# Fitting an antibody to a charged face of an anti-sigma factor antagonist

The site on this Micromonospora anti-sigma factor antagonist poses a problem of mixed chemistry. Acidic and basic side chains crowd together on its strands and loops, beside a helix offering small nonpolar residues among arginines. A binder has to pair with some charges while tolerating their oppositely charged neighbours, and compensate for the water it strips from both.

Target sequence: MTQGEDDRFHVRLRVADDVAELRAVGEIDIATVGAFRAALWAAPARPVLRLDLSGVQVLSAAGVRALVAAHLRVRARGGELVVVDPDPVVARVLRATGLHRIIAVRHGDAPVEVTYRPLAACA

Starting antibody Fv: VH: QVQLVQSGAEVKKPGASVKVSCKAFGYTFTDKAIHWVRQAPGQGLEWVGWINPESGDTNYAQKFQGRVTMTRDTSISTAYMELSRLRSDDTAVYYCARGISRTATLTIWGQGTMVTVSS VL: DIQMTQSPSSVSASVGDRVTIACRASESVSAYLNWYQQRPGKAPQLLIYAIDFLQSGVPSRFSGSGSGTDFTLTINSLQPEDFATYYCQQGYKLPVTFGGGTKLEIK

Co-folded model of the target and the binder:
Amino acid sequence: MTQGEDDRFHVRLRVADDVAELRAVGEIDIATVGAFRAALWAAPARPVLRLDLSGVQVLSAAGVRALVAAHLRVRARGGELVVVDPDPVVARVLRATGLHRIIAVRHGDAPVEVTYRPLAACA
Amino acid sequence: QVQLVQSGAEVKKPGASVKVSCKAFGYTFTDKAIHWVRQAPGQGLEWVGWINPESGDTNYAQKFQGRVTMTRDTSISTAYMELSRLRSDDTAVYYCARGISRTATLTIWGQGTMVTVSS
Amino acid sequence: DIQMTQSPSSVSASVGDRVTIACRASESVSAYLNWYQQRPGKAPQLLIYAIDFLQSGVPSRFSGSGSGTDFTLTINSLQPEDFATYYCQQGYKLPVTFGGGTKLEIK
Repeated sequence: MTQGEDDRFHVRLRVADDVAELRAVGEIDIATVGAFRAALWAAPARPVLRLDLSGVQVLSAAGVRALVAAHLRVRARGGELVVVDPDPVVARVLRATGLHRIIAVRHGDAPVEVTYRPLAACA
Repeated sequence: QVQLVQSGAEVKKPGASVKVSCKAFGYTFTDKAIHWVRQAPGQGLEWVGWINPESGDTNYAQKFQGRVTMTRDTSISTAYMELSRLRSDDTAVYYCARGISRTATLTIWGQGTMVTVSS
Repeated sequence: DIQMTQSPSSVSASVGDRVTIACRASESVSAYLNWYQQRPGKAPQLLIYAIDFLQSGVPSRFSGSGSGTDFTLTINSLQPEDFATYYCQQGYKLPVTFGGGTKLEIK
């Protein structure tokens, strides 16, 4: 209970047959990037890893490095990392770093009929 | 299909209240903000306010403060806007729109609800 | 409140023309500048977000530019379906504010 008071950053991971969805909320900086990386690492291999950044207002250099690593890992496992609904400031960071050329960025994307369930534990 | 579907047109007399609904389909309702924007006939877009569907927190434009109430029912993925003490200059199309979190990038719009206030 | 000033208020142009619409904010809005297209009788639709990111499905003849307080929407080869009203909008500070709109009429 008390460990959930870090309102600066929180992440939710859900999975379906053809997609894993990670939703990040808050700030991704040196203090929070560890939780972000752990969630990216815990995502099971799926054809698509959807990364919803609509709740993220800050993406530091450490966060950018975590995204690069996740992109490479997902590709190595045969999937695609897709950034969904980034905040305008985050979208500009992705452009300034050139990541928008290698990581798909989509907005208002309609999901295929999927039933997500939470990834209850990393087994 | 991601979409927002609004309730039907309303005709009201001055001094009455109206409650417009906005039902969300095709995404997790509590993940994204719902904004309300109105447009009087022949006029531009005017922001009314927004609600965080997860927390229920709201923020209203100053001119509507005290007359507007935004609520939601997460069990049916529906947002509501109630406007009270209606005046003829409240005649407008009222839109709900899905925004990303703290910013008002309004990605999906409802079809609009015409509210006509006439004596 | 951040005032958004759009110009011109209307423009009449021919198919194939290049059209430019200006939007000025009364103070910096950072990257929080969006453009919407509203066809007659329809809800607005997101066209461009974060100054110059095209929404999915938007034709490449549309582009956005600018920074800080001065922004521009450009249509490089006007098509008949581009007859609409265009709005800029800032989401940097509450209240959210829109430009007054630019009605584009096709000759």

Nothing here is measured in a lab: the structures are predicted, and each outcome is a computed judgement of the modelled interface. Residues are numbered sequentially along each chain, not by an antibody scheme. Each variant is compared with the parent sequence, meaning the best design up to that point.

## 1. Heavy T28A + light Y32K

Heavy Thr28, in CDR-H1, hydrogen-bonds to target Arg14. Light Tyr32, in CDR-L1, hydrogen-bonds to target Asp87 and lies against Pro88 and Val89.

The variant is expected to be a much weaker binder and is dropped. It has no reliable docked position. Lysine could in principle pair with the aspartate but probably replaces the ring's packing poorly, although either swap may be responsible.

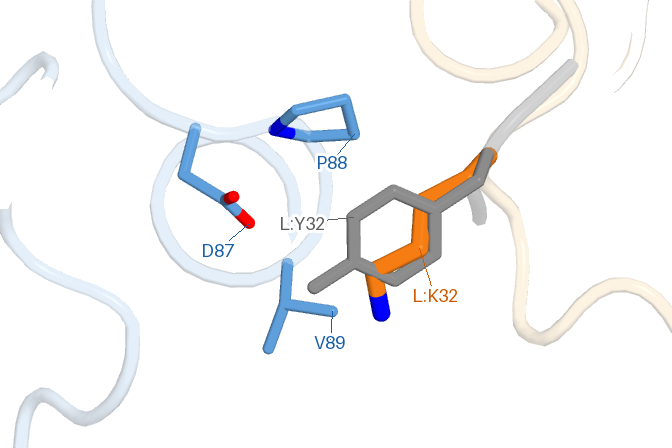
Light Y32K is overlaid on the parent's pose near target Asp87, Pro88 and Val89, with the old side chain gray, the new one orange and target residues blue. Only one of the repeated predictions is pictured each time, with dashes for its possible hydrogen bonds; the text follows the consensus of the predictions, so the two can differ.

## 2. Heavy R102G

Heavy Arg102, in CDR-H3, rests against target Gln57.

This swap alone gives a much weaker predicted binder, so the parent sequence stays. The model cannot settle on a placement, which so modest a contact hardly explains. Glycine may make the loop too flexible, or the positive charge may matter near the target's acidic residues.

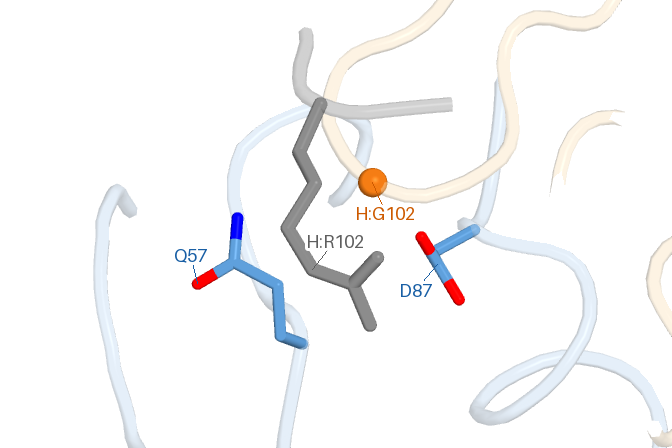
Heavy R102G is overlaid on the parent's pose beside target Gln57 and Asp87.

## 3. Heavy I100Y + light Y32N + light I51V

Heavy Ile100, in CDR-H3, sits against target Ser54 and Asp85. Light Tyr32 covers target Asp87 to Val89, and light Ile51, in CDR-L2, grazes target Arg92.

A much weaker binder is expected, and none of the swaps is kept. The complex is too uncertain to read. Tyrosine may crowd heavy position 100, or asparagine may be too small to replace the light-chain ring.

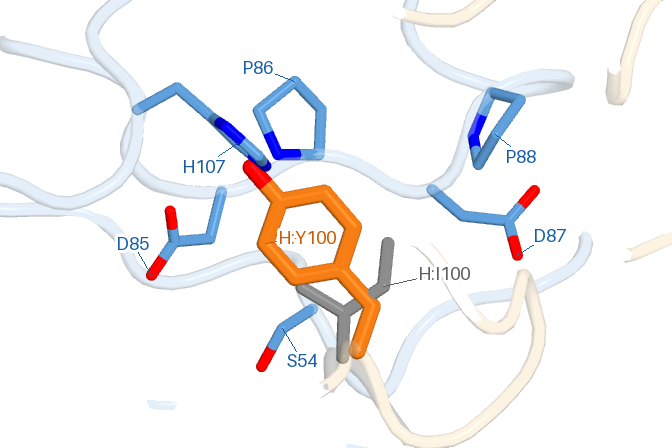
Heavy I100Y is superimposed on the parent's pose among target Ser54, Asp85 to Pro88 and His107.

## 4. Heavy T28N + heavy T105H + light D52E

Heavy Thr28 bonds to target Arg14, while heavy Thr105, in CDR-H3, only brushes target Pro88 and His107. Light Asp52, in CDR-L2, forms a salt bridge with target Arg95.

Predicted binding falls sharply, leaving the parent sequence in place. No dependable arrangement emerges. Each swap enlarges a side chain, so crowding is plausible, but the cause cannot be assigned.

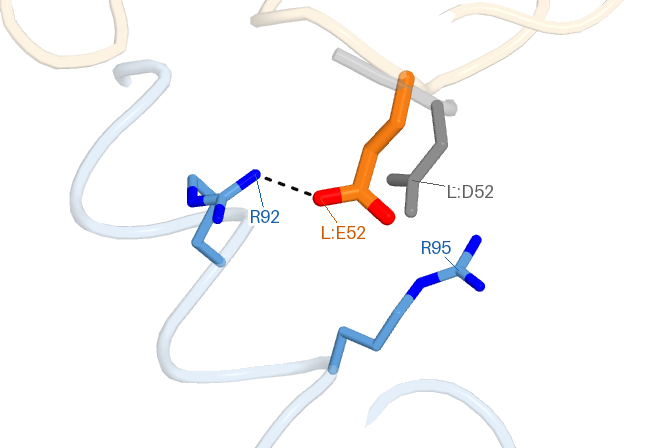
Light D52E is shown with target Arg92 and Arg95.

## 5. Heavy K32R

Heavy Lys32, in CDR-H1, forms salt bridges with target Asp52 and Asp85, touches Ser54 and lies near the similarly charged Arg23.

The variant is expected to be a stronger binder and becomes the parent sequence. Arginine keeps the salt bridges, adds a hydrogen bond to target Ser54 and packs against Asp85, with Arg23 still close. Since the charge is unchanged, the gain probably comes from the broad guanidinium group, which can reach several acceptors at once.

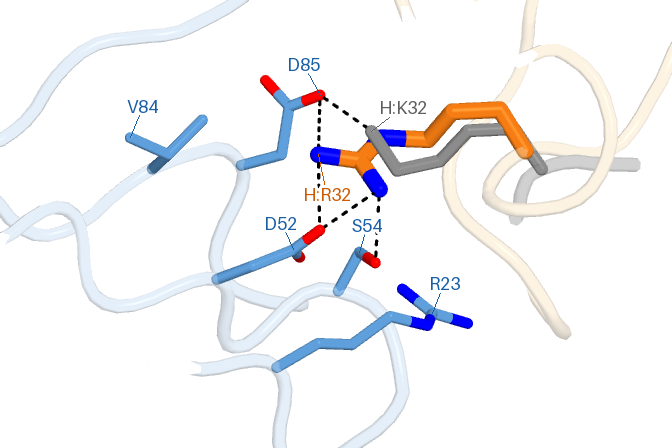
Heavy K32R appears among target Arg23, Asp52, Ser54 and Asp85.

## 6. Light Y49F + light Q55E

Light Tyr49, in the framework, and light Gln55, in CDR-L2, both touch and hydrogen-bond to target His107, with the glutamine bonding to its backbone.

Together the swaps yield a stronger predicted binder, and both are carried forward. Light Phe49 gives up the hydrogen bond but contacts target Ala91 as well as His107, while light Glu55 hydrogen-bonds to His107. Nearby contacts shift, with light Phe53 leaving target Arg92 and gaining His100. A less polar ring may suit the alanine, and a carboxylate the histidine, but their contributions are not separated.

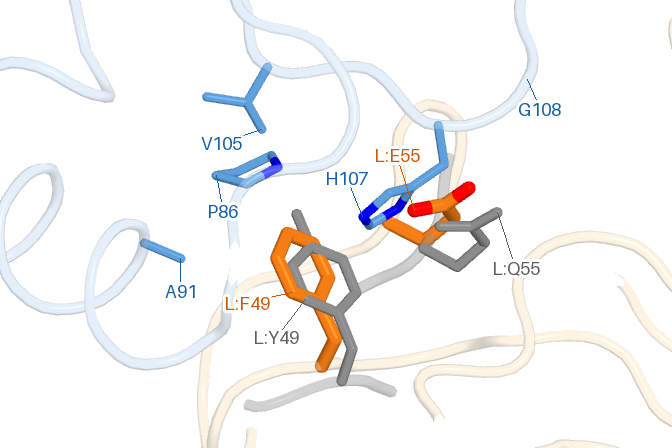
Light Y49F + light Q55E are drawn with target Ala91, Val105 and His107.

## 7. Heavy R98V + light F53V

Heavy Arg98, in CDR-H3, pairs with target Asp85 and hydrogen-bonds to the backbone of His107. Light Phe53, in CDR-L2, lies against target Ala91, His100 and Val105.

This variant is set aside as a much weaker predicted binder. Its placement is unresolved, but valine can supply neither arginine's charge nor phenylalanine's reach, so both losses may count.

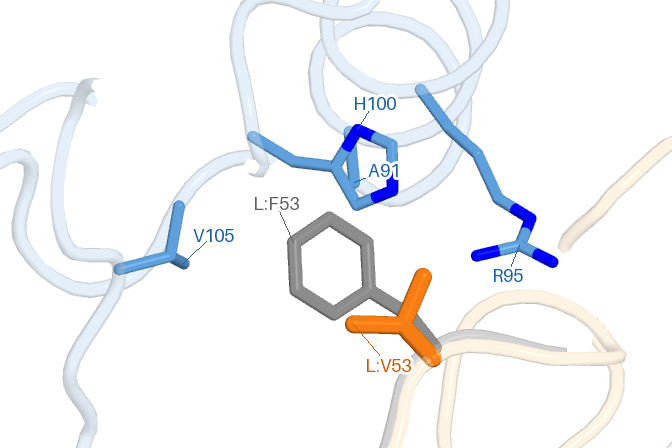
Light F53V is laid over the parent's pose near target Ala91, Arg95, His100 and Val105.

## 8. Light Y32N + light F49Y

Light Tyr32 bonds to target Asp87 and packs along Asp87, Pro88 and Val89. Light Phe49 touches target Ala91 and His107.

The expected result is a much weaker binder, and the parent sequence stands. The restored light Tyr49 keeps the same packing partners, whereas light Asn32 retains only target Pro88. Losing the ring and hydroxyl at position 32 is the likelier cause, though the reversion may contribute.

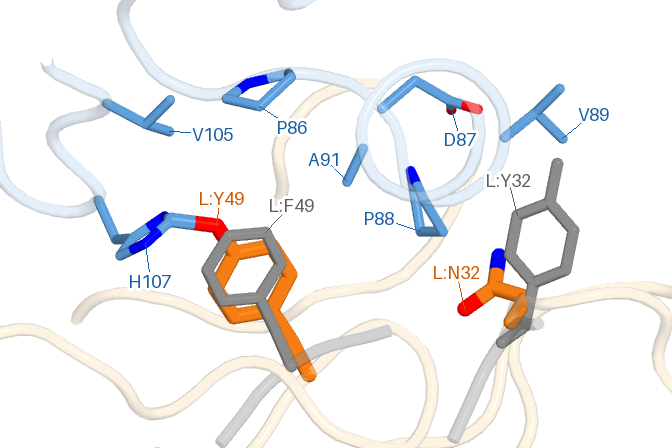
Light Y32N + light F49Y are shown with target Asp87 to Val89, Ala91 and His107.

## 9. Light A50V + light E55D

Light Ala50, in CDR-L2, fits against target Pro88 and Arg92, and light Glu55 bonds to target His107.

Binding is expected to be weaker, so neither swap stays. Light Val50 keeps its packing and adds a backbone hydrogen bond with target Arg95, but light Asp55 scarcely reaches His107. Light Tyr32 also loses its hold on target Asp87. Aspartate is probably too short, and the bulkier valine may displace its neighbours.

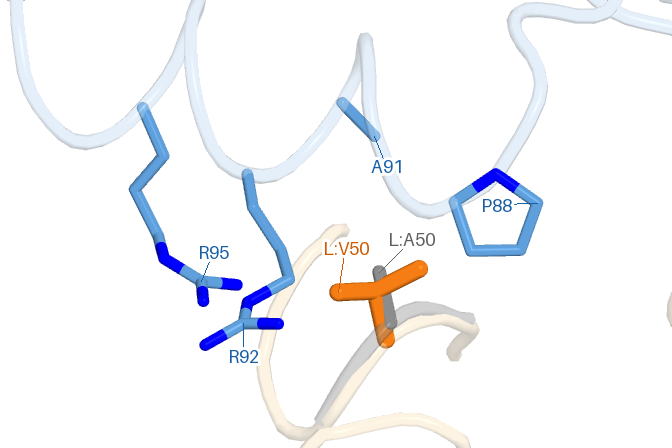
Light A50V sits beside target Pro88, Ala91, Arg92 and Arg95.

## 10. Heavy T28A + heavy R102L

Heavy Thr28 hydrogen-bonds to target Arg14, while heavy Arg102 now only skims target Gln57.

The pair makes a weaker predicted binder and is discarded. Heavy Ala28 loses the hydrogen bond, although heavy Asp31 gains a salt bridge to target Arg14 and heavy Leu102 packs along target Ser54 to Gln57. The added contacts apparently fail to repay the lost hydroxyl, the lost charge, or both.

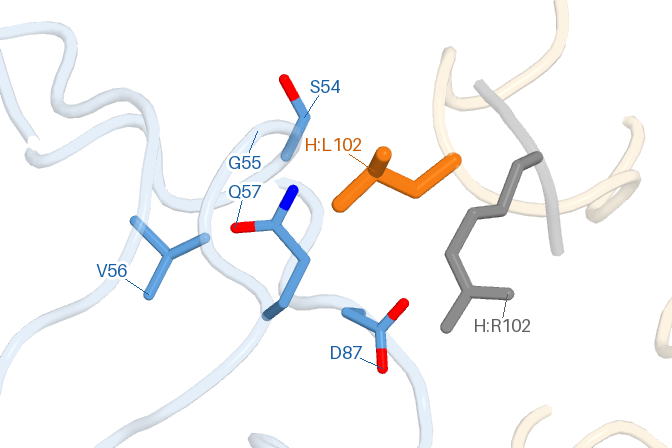
Heavy R102L is drawn with target Ser54 to Gln57 and Asp87.

## 11. Heavy T103N + light Y92N

Heavy Thr103, in CDR-H3, touches target Pro88. Light Tyr92, in CDR-L3, has no consistent partner on the target.

A stronger binder is expected, and both swaps enter the parent sequence. Heavy Asn103 hydrogen-bonds to target Asp87, and light Ala31 gains contact with Val89. The amide's new bond is the most direct explanation, but light Asn92, which remains unengaged, could act indirectly.

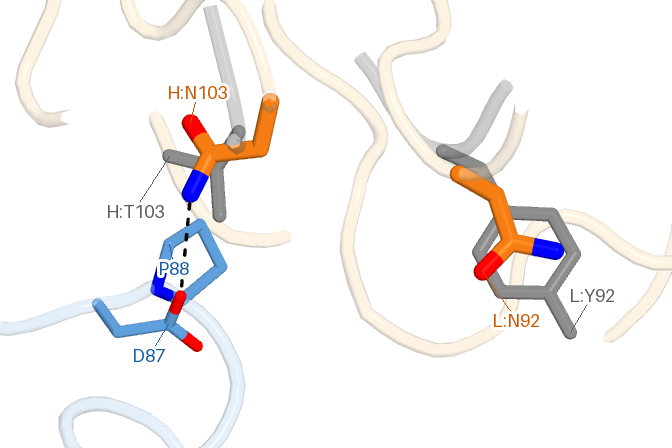
Heavy T103N + light Y92N appear with target Asp87 and Pro88.

## 12. Light A31I + light F53E

Light Ala31, in CDR-L1, meets target Pro88, Val89 and Arg92. Light Phe53 spans target Ala91, Arg95, His100 and Val105.

The variant is expected to be a far weaker binder and is not retained. Light Ile31 keeps the same partners. Light Glu53 forms a salt bridge with target Arg95 but abandons Ala91, His100 and Val105. This suggests that the charge pair cannot replace broad aromatic packing, though isoleucine's bulk may also cost something.

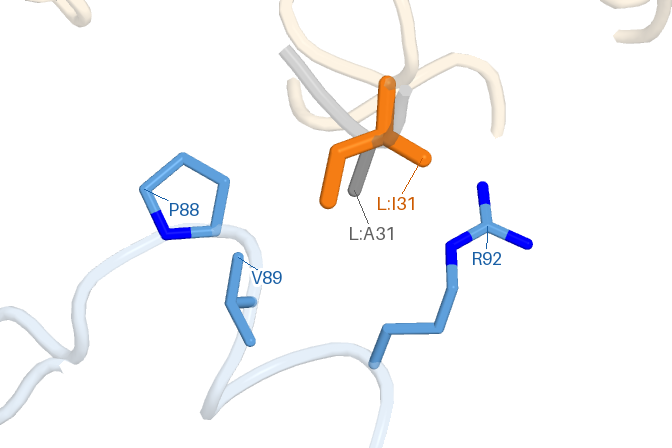
Light A31I faces target Pro88, Val89 and Arg92.

## 13. Light Y32A + light E55L

Light Tyr32 and light Glu55 each combine packing with a hydrogen bond, to target Asp87 and His107 respectively.

The prediction is for a weaker binder, so the parent sequence is unchanged. Light Ala32 touches only target Pro88, light Leu55 hardly meets His107, and neighbouring packing thins. Neither new side chain can hydrogen-bond, which probably explains part of the decline.

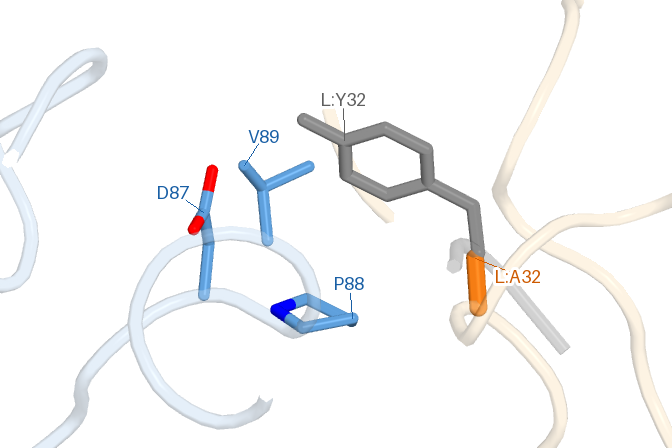
Light Y32A is shown against target Asp87, Pro88 and Val89.

## 14. Heavy G26L + heavy I100T + heavy R102K

Heavy Ile100 rests on target Ser54 and Asp85. Heavy Gly26, in CDR-H1, and heavy Arg102 make no persistent target contact in this parent.

The combination is expected to be a stronger binder and is adopted whole. Heavy Lys102 packs against target Gln57, while heavy Leu26 and Thr100 only graze target Ala110 and Ser54 respectively. These contacts do not clearly explain the gain. Lysine does preserve the positive charge that glycine and leucine remove.

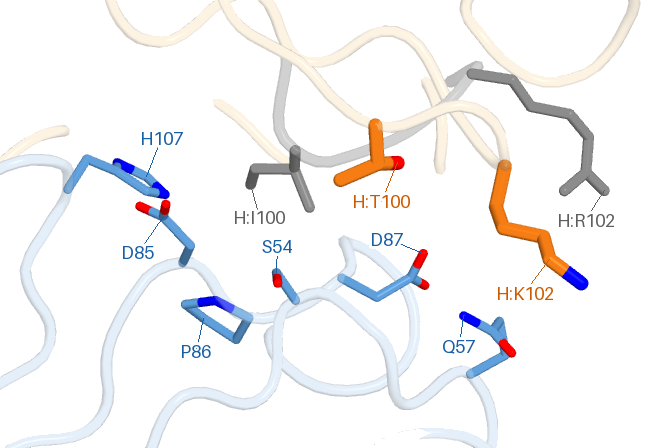
Heavy I100T + heavy R102K are drawn with target Ser54, Gln57, Asp85 and Asp87.

## 15. Heavy R32N + heavy R98F

Heavy Arg32 bridges to target Asp52 and Asp85 and bonds to Ser54. Heavy Arg98 also pairs with target Asp85.

Much weaker binding is predicted, and the variant is dropped. The model finds no trustworthy complex, plausibly because the target's acidic patch loses its positive partners.

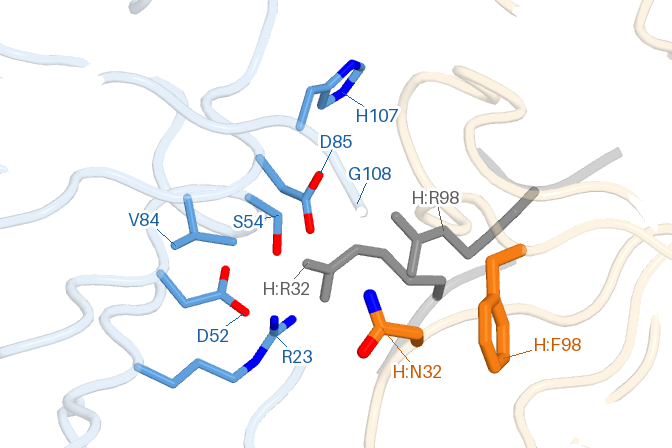
Heavy R32N + heavy R98F appear near target Asp52, Ser54, Asp85 and His107.

## 16. Heavy R32S + heavy K102V

Heavy Arg32 engages target Asp52, Ser54 and Asp85, and heavy Lys102 leans on Gln57.

This variant is expected to be a much weaker binder, so the parent sequence holds. Neither new residue keeps a stable contact, and heavy Asn103 loses its bond to target Asp87, although heavy Thr100 gains packing on Asp85. The missing salt bridges probably matter most, but the valine may share responsibility.

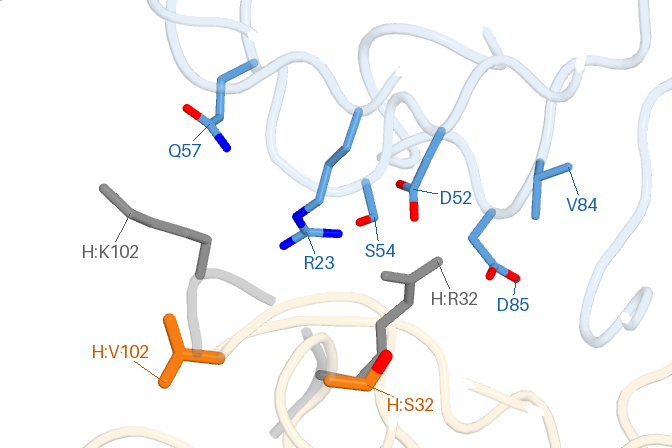
Heavy R32S + heavy K102V are shown with target Asp52, Ser54, Gln57 and Asp85.

## What the predictions favor

The best design is variant 14, expected to be a much stronger binder than the start. It carries heavy G26L + K32R + I100T + R102K + T103N and light Y49F + Q55E + Y92N.

Final sequence: VH: QVQLVQSGAEVKKPGASVKVSCKAFLYTFTDRAIHWVRQAPGQGLEWVGWINPESGDTNYAQKFQGRVTMTRDTSISTAYMELSRLRSDDTAVYYCARGTSKNATLTIWGQGTMVTVSS VL: DIQMTQSPSSVSASVGDRVTIACRASESVSAYLNWYQQRPGKAPQLLIFAIDFLESGVPSRFSGSGSGTDFTLTINSLQPEDFATYYCQQGNKLPVTFGGGTKLEIK

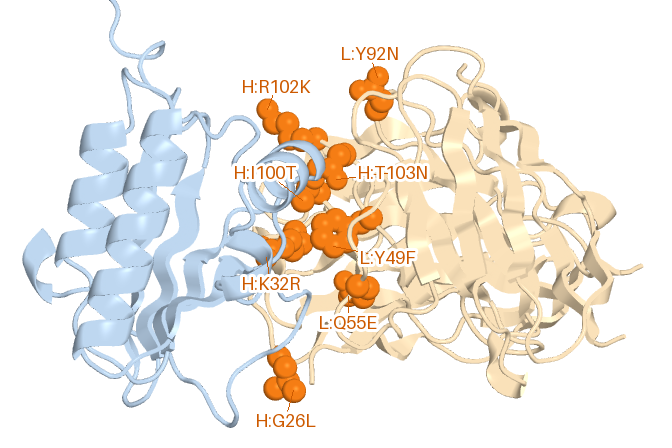
The whole final complex shows the target in pale blue and the binder in pale orange, with side chains that differ from the start as orange spheres.

On the heavy chain, the predictions favor arginines at 32 and 98 facing the target's Asp52 and Asp85 patch, and K32R is the only gain isolated by a single swap. Heavy Thr28 and Asp31 meet the neighbouring target arginines, heavy Asn103 bonds to target Asp87, and a long positive side chain appears to suit heavy 102.

On the light chain, they favor aromatic packing supported by hydrogen bonds: Tyr32 over target Asp87 to Val89, Phe49 and Phe53 around target Ala91, and Glu55 with the length to reach target His107. Small alanines at light 31 and 50 lie against the helix, while light Asp52 pairs with target Arg92 and Arg95.

The changes to avoid, judging mostly from combined swaps, are neutralizing those heavy-chain positive charges, removing the rings at light 32 or 53, shortening light 55 or making it nonpolar, and possibly enlarging the alanines. An extra contact does little for predicted binding when an established polar bond or aromatic fit is lost alongside it.